Student: The target is an OmpA-like domain-containing protein from Acetobacteraceae.

Target sequence: MRRLSLLLGLGLLTGCASGHPGKYVVFFTENSTQLDTPAQTVITQAAQRAVSSHANVRVEGYASASHDLSSDELLAIDRAKVVARQLVVDGVDTSRIHQQPRGPMNNESGALASRRVEIEVGGH

Starting minibinder: DIREMLAEAREEIKNPKKWKYAKLALGQIRYYLEGKVAEARSSGAPEAELEELESQLAEALELMEMLQEAMSQ

This is the structural model for those sequences.
Amino acid sequence: MRRLSLLLGLGLLTGCASGHPGKYVVFFTENSTQLDTPAQTVITQAAQRAVSSHANVRVEGYASASHDLSSDELLAIDRAKVVARQLVVDGVDTSRIHQQPRGPMNNESGALASRRVEIEVGGH
Amino acid sequence: DIREMLAEAREEIKNPKKWKYAKLALGQIRYYLEGKVAEARSSGAPEAELEELESQLAEALELMEMLQEAMSQ
């Protein structure tokens, strides 16, 4: 981009909605690492983007903070792992996937927010 | 699994701090269920199965309308 400004604001008006451009969110239910079919659909979309653009993919996992933070941390790690595995199944080269568990978080933004995995395609 | 997420979204749309991810989750559920309903209709799935899918889709749409109404105020 041109840090240089003038066209920046106008050239980016074509940005996508959610998961945009290259951010996708997968939701889990409480204490689960199971990928339901809606989650699989989102992951397939992210994988198609990553393959077509030859991009790197970052996978960031979350969990609700409880009184057992060690278990919460493992859950966040495991969620990122299952999403990363599904990305490989959907055709993303393993060498392009970087897992980055973000660990447990409080529920201030909601339980759904605390049980998500973010997939960023092309962030670097 | 979908019913659990819909129940959670129903509570979260009551709180503006939680709208971002509730909206996203509802949109994903709607998209998925629209596909499942279409598939069930074209394949001649049992009526009970289709009614369940349609009921879940109707709830997702209701919650999305409620959220849009709240957000526009």

All structures here, and all verdicts on whether a mutation strengthens, weakens or maintains binding, are computed rather than measured.

How does the binder fare with Ala9Leu, Glu12Tyr, Tyr21Phe and Leu24Gln?

Tutor: The calculation strongly disfavors this variant and finds no reliable pose. In the parent, meaning the best design so far, Glu12 hydrogen-bonds to the backbone of target Ala111 and Leu112, while Tyr21 and Leu24 rest against target Phe27. Disturbing either patch could be costly, but the four effects cannot be separated.

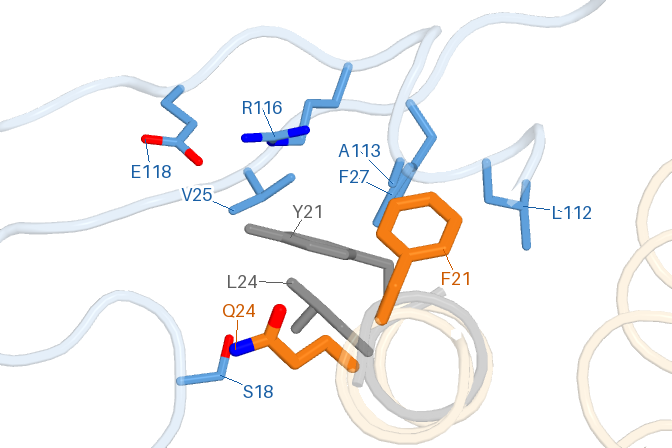
Tyr21Phe and Leu24Gln overlaid on the parent's pose near target Val25, Phe27 and Arg116, with old side chains gray, new ones orange and target residues blue. Each close-up shows one of several predicted models, with close polar atoms joined by dashes; some don't hold up in repeat predictions, and the text doesn't count them.

Student: What about Ala25Leu alone?

Tutor: It is heavily disfavored, with no convincing placement on the target. Ala25, on the binder's second helix, sits against target Phe27. Its methyl group probably fills a space too tight for leucine.

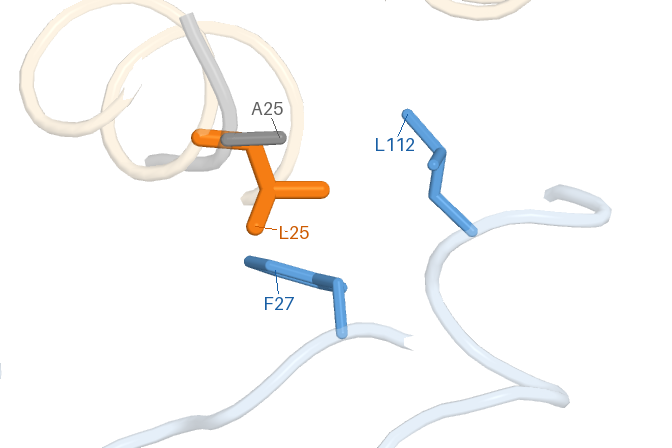
Ala25Leu overlaid on the parent's pose, with target Phe27 and Leu112.

Student: And Tyr32Phe?

Tutor: The calculation is essentially indifferent, so the parent stays. Either ring on the second helix lies against target Thr37 and Pro38, suggesting that the hydroxyl adds little.

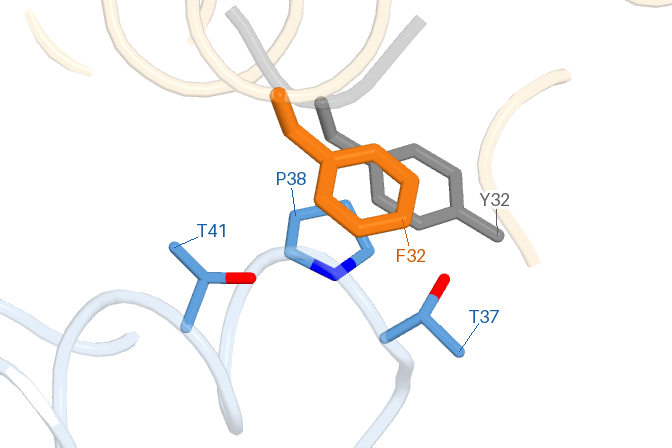
Tyr32Phe beside target Thr37, Pro38 and Thr41.

Student: What happens with Asp1Ile, Glu4Arg, Ala25Ser and Gln28Glu?

Tutor: That set is strongly disfavored and yields no dependable complex. The parent's Gln28 hydrogen-bonds to the backbone of target Val25 and touches target Phe27 and Val42. Glutamate would bring charge to this greasy patch, and serine would add polarity nearby, though the other two mutations may also contribute.

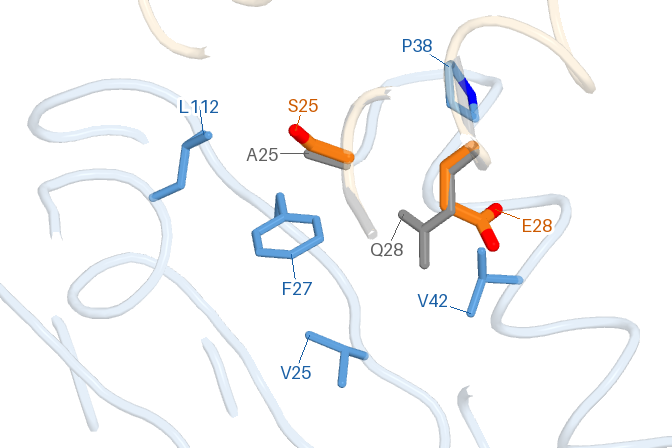
Gln28Glu and Ala25Ser overlaid on the parent's pose near target Val25, Phe27 and Val42.

Student: How does Glu12Asp do?

Tutor: It is disfavored by a wide margin, and the pose becomes uncertain. From the first helix, Glu12 reaches the backbone of target Ala111 and Leu112 at the start of a short helix, a setting that generally suits a carboxylate. Aspartate is one carbon shorter and may not reach in this parent.

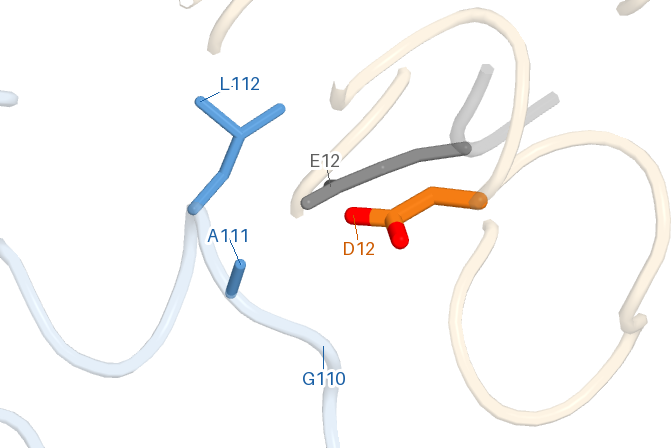
Glu12Asp with target Gly110, Ala111 and Leu112.

Student: What does Tyr32Ala do?

Tutor: The calculation favors it, making this variant the parent. Alanine still touches target Thr37 and Pro38, and binder Lys36 now meets that threonine too. A smaller side chain may let the helix settle closer.

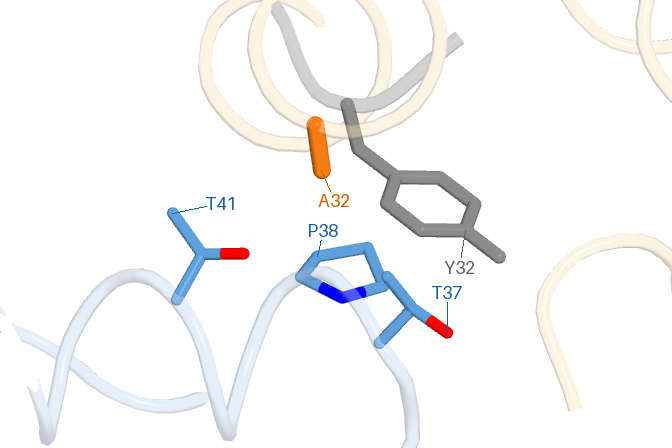
Tyr32Ala beside target Thr37, Pro38 and Thr41.

Student: And Glu4Thr on that parent?

Tutor: It is disfavored. Glu4, on the first helix, leans on target Thr29, which the shorter threonine only grazes. The lost packing may explain the result.

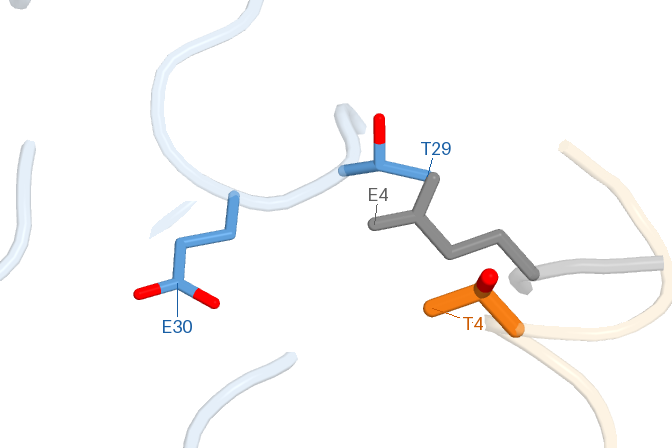
Glu4Thr near target Thr29 and Glu30.

Student: How about Tyr21Phe with Ala25Leu?

Tutor: The pair is strongly disfavored, leaving no trustworthy pose. Both parent residues contact target Phe27. Ala25Leu has a similar effect alone, so this says little about Tyr21Phe.

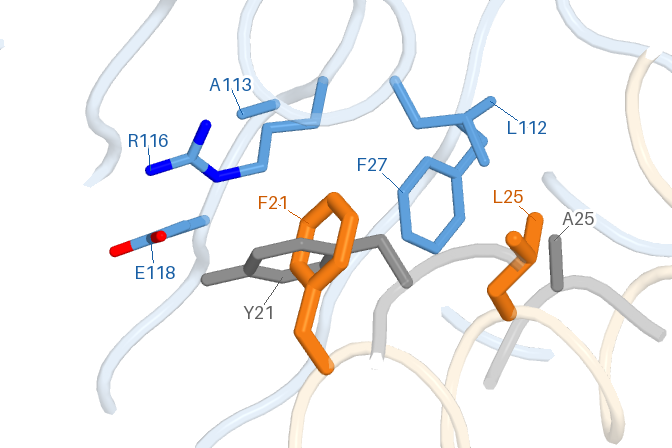
Tyr21Phe and Ala25Leu with target Phe27, Leu112 and Arg116.

Student: What comes of Glu4Asp, Glu12Met, Ala32Phe and Ala58Glu?

Tutor: The calculation heavily disfavors them and cannot place the binder with confidence. Methionine cannot reproduce Glu12's hydrogen bonds to the target backbone, and phenylalanine restores bulk beside target Pro38. Either could matter, whereas Ala58, on the third helix, has no stable target contact to lose.

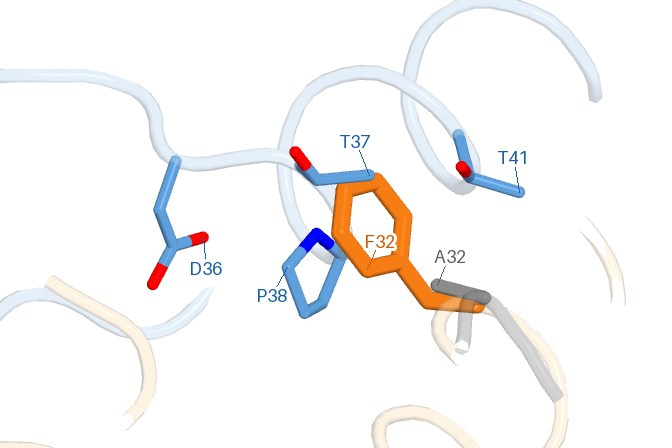
Ala32Phe overlaid on the parent's pose near target Asp36, Thr37 and Pro38.

Student: And Ala32Leu by itself?

Tutor: It is sharply disfavored. Leucine touches target Asp36 and Pro38 instead of Thr37 and Pro38. Although binder Ala25 gains target Leu112, binder Ile2, Glu4 and Met5 lose target Pro38, Thr29 and Phe28, respectively. The added bulk seems to lever the first helix away.

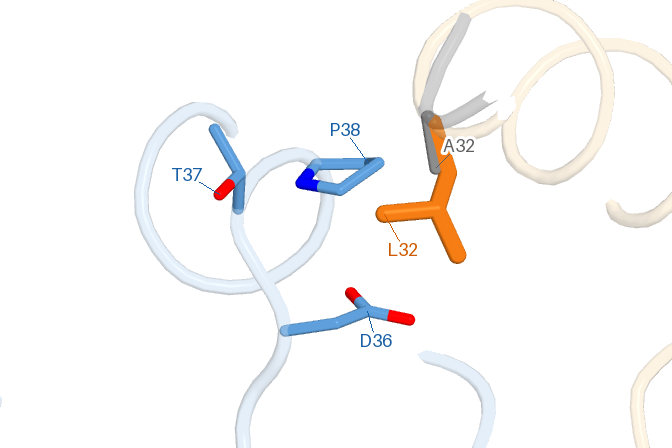
Ala32Leu near target Asp36, Thr37 and Pro38, with the parent overlaid on the new pose.

Student: What about Asp1Ser, Glu12Asp, Lys23Arg and Tyr31Ala?

Tutor: This variant is strongly favored, and all four mutations pass into the new parent. The pose shifts: Ala31 meets target Pro38, whereas Tyr31 lay against target Thr41. Binder Glu8 gains target Ala111 and binder Ala25 gains target Leu112, while some first-helix contacts go, including Met5 with target Phe27. Asp12 loses the backbone hydrogen bonds, Ser1 only brushes the target, and Arg23 makes no lasting contact.

Student: How does that square with Glu12Asp alone?

Tutor: Perhaps removing the ring at binder position 31 permits a fit that no longer depends on glutamate's reach. No variant isolates Tyr31Ala, so the credit belongs to the group.

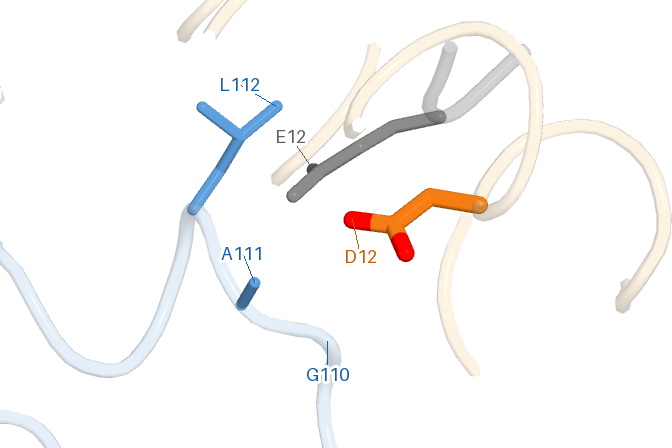
Glu12Asp beside target Gly110, Ala111 and Leu112.

Student: How do Ser1Ala and Tyr21Phe fare?

Tutor: They are disfavored. Binder position 1 skims target Thr29 either way. Phe21 keeps tyrosine's contacts with target Phe27, Ala113 and Arg116 but loses its hydrogen bond to target Glu118, and binder Gln28 slips off target Ala39. The missing hydroxyl is the likelier cause.

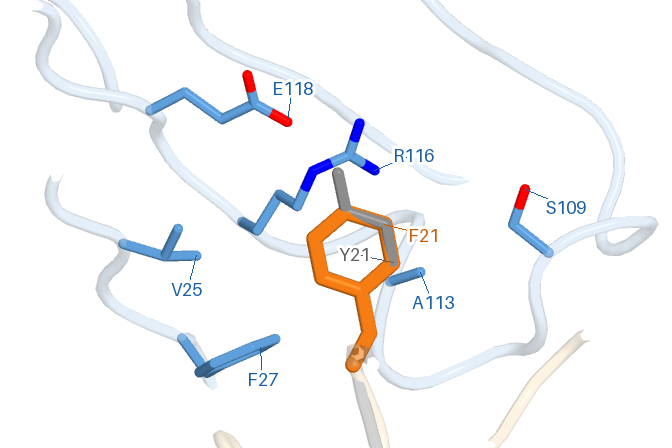
Tyr21Phe among target Phe27, Ala113, Arg116 and Glu118.

Student: And Met5Arg, Glu8Ile, Lys18Thr and Ala22Leu?

Tutor: The calculation strongly disfavors them. In a shifted pose, Arg5 trades methionine's packing against target Thr29 and Leu112 for a salt bridge with target Asp36, and Leu22 reaches target Leu112. However, Ile8 cannot keep the salt bridge to target Arg115, Thr18 hardly reaches target Ser109 and Gly110, and binder Tyr21 loses its bond to target Glu118. The losses apparently outweigh the gains.

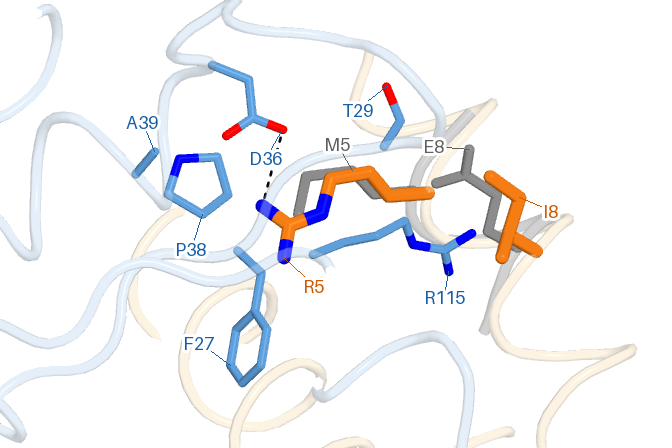
Met5Arg and Glu8Ile near target Thr29, Asp36 and Arg115, with the parent overlaid on the new pose.

Student: What of Met5Tyr with Ala32Phe?

Tutor: That pair is heavily disfavored. Tyr5 adds hydrogen bonds to target Asp36 and the backbone of target Phe27, and Phe32 adds contact with target Thr37, but binder Glu8 comes away from target Ala111 and Leu112. The larger rings may distort the fit despite making new contacts.

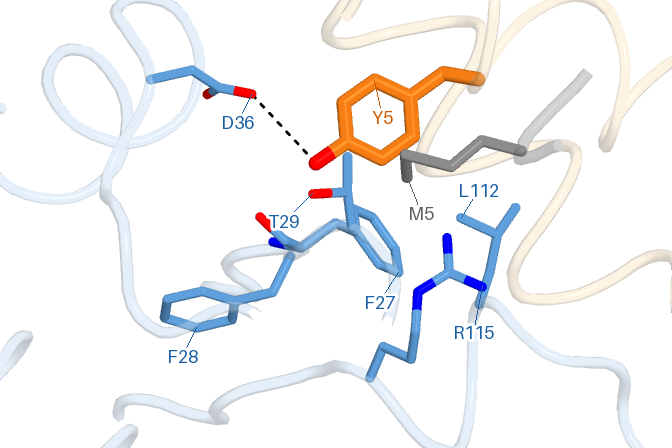
Met5Tyr with target Phe27, Thr29, Asp36 and Leu112.

Student: Suppose the mutations are Met5Tyr, Ala9Leu, Lys18Gln and Tyr21Glu?

Tutor: They are strongly disfavored, and no credible pose emerges. Tyr21Glu removes a ring from target Phe27 and could put negative charge near target Glu118. That is a plausible cause, though the other three mutations cloud it.

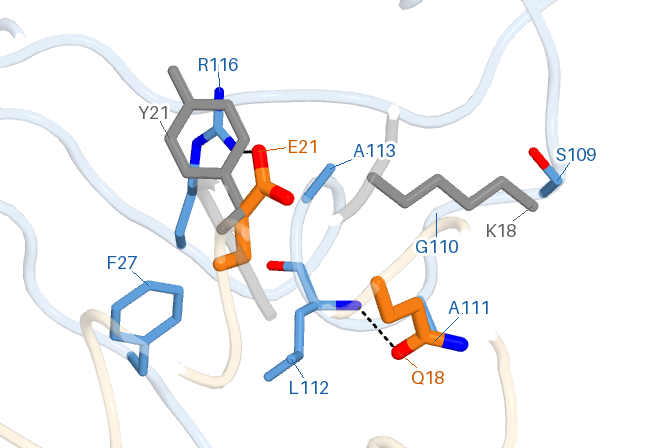
Tyr21Glu and Lys18Gln near target Phe27, Ser109, Gly110 and Arg116.

Student: And just Met5Tyr and Lys18Gln?

Tutor: The calculation disfavors these by a large margin too. Gln18 keeps lysine's contacts with target Ser109 and Gly110. Tyr5 again bonds to target Asp36 and the Phe27 backbone, but leaves target Leu112, and binder Gln28 loses its own bond to that backbone. Other hydrogen bonds appear, so the contacts do not readily explain so large a drop.

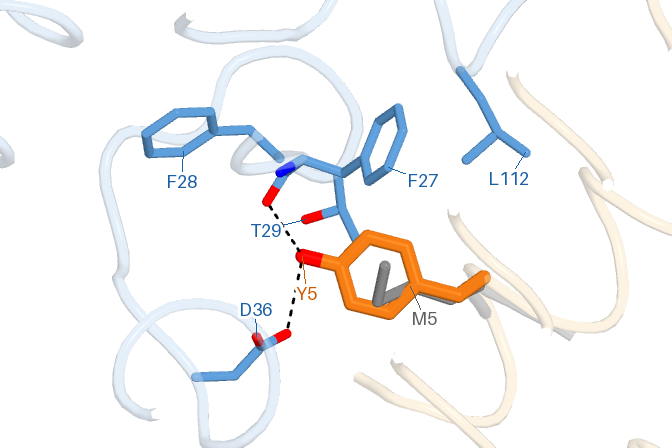
Met5Tyr near target Phe27, Asp36 and Leu112, with the parent overlaid on the new pose.

Student: How does Ala32Leu do in the current parent?

Tutor: Once more it is strongly disfavored. Leucine touches target Pro38 as alanine does, but binder Gln28 loses its hydrogen bonds to target Asp36 and the Phe27 backbone. Here too, bulk at this position appears to cost contacts elsewhere.

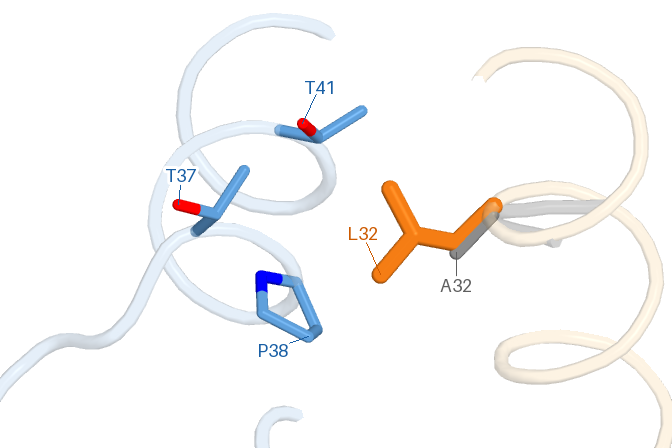
Ala32Leu beside target Thr37, Pro38 and Thr41, with the parent overlaid on the new pose.

Student: What about Glu4Thr with Lys18Arg?

Tutor: The pair is favored and is carried into the parent. Glu4 sat near target Glu30, a like charge, whereas neutral Thr4 rests against it. Arg18, on the second helix, keeps target Ser109 and Gly110 and adds a hydrogen bond to the backbone of target Glu108. Either mutation could help. Glu4Thr was disfavored alone, but the packing on target Thr29 that it weakened then is already absent here.

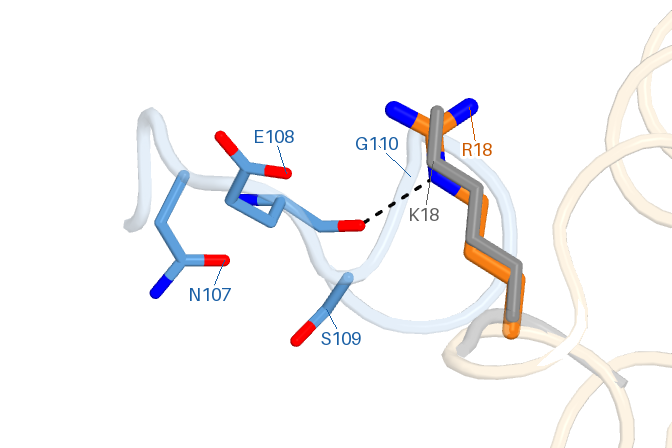
Lys18Arg along target Glu108, Ser109 and Gly110.

Student: And Glu8Asp with Gln28Ile?

Tutor: The calculation disfavors them. Asp8 retains the salt bridge to target Arg115. Ile28 lies against target Phe27, Pro38 and Val42, but cannot make glutamine's hydrogen bonds to target Asp36 and the Phe27 backbone. Their loss is the likelier explanation, although packing also rearranges elsewhere.

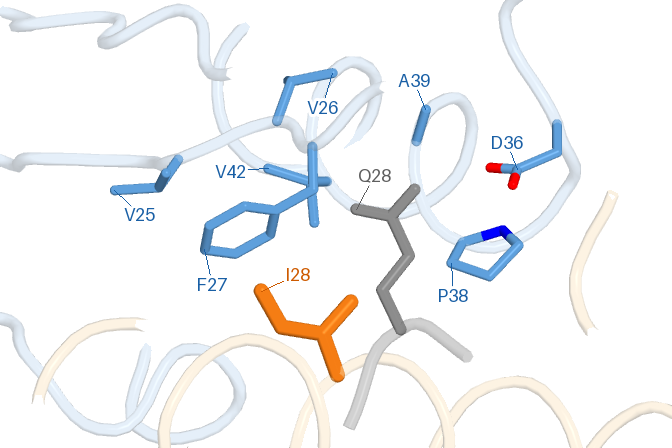
Gln28Ile among target Phe27, Asp36, Pro38 and Val42.

Student: Which design comes out best overall?

Tutor: The one carrying Asp1Ser, Glu4Thr, Glu12Asp, Lys18Arg, Lys23Arg, Tyr31Ala and Tyr32Ala. The calculation strongly favors it over the start and predicts its interface with confidence.

Its sequence is: SIRTMLAEAREDIKNPKRWKYARLALGQIRAALEGKVAEARSSGAPEAELEELESQLAEALELMEMLQEAMSQ

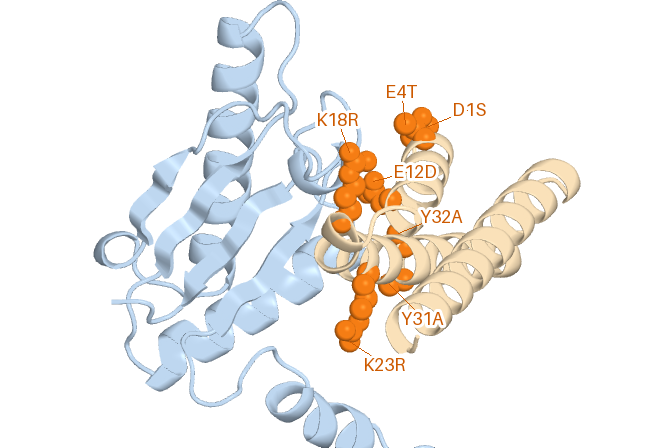
The whole final complex, with the target pale blue, the binder pale orange and side chains that differ from the start as orange spheres.

Student: So what does this target want from a binder?

Tutor: The predictions favor surrounding target Phe27 with binder Tyr21, Leu24, a small Ala25 and Gln28. Two of these also supply hydrogen bonds: tyrosine to target Glu118, and glutamine to target Asp36 and the Phe27 backbone. Farther along that helix, alanines at 31 and 32 suit target Pro38.

On the binder's first helix, the preferred design has flexible, nonpolar Met5 against target Phe28, Thr29 and Leu112, acidic Glu8 paired with target Arg115, and neutral Thr4 beside target Glu30. A long Arg18 on the second helix reaches the target loop from Glu108 to Gly110. Many of these preferences rest on grouped mutations.

The predictions argue most directly against leucine at binder positions 25 and 32, and less directly against tyrosine at 5 or removing the hydrogen-bonding groups at 21 and 28. Shorter side chains at 4 and 12 are favored only alongside other mutations, so they need judging in the pose at hand.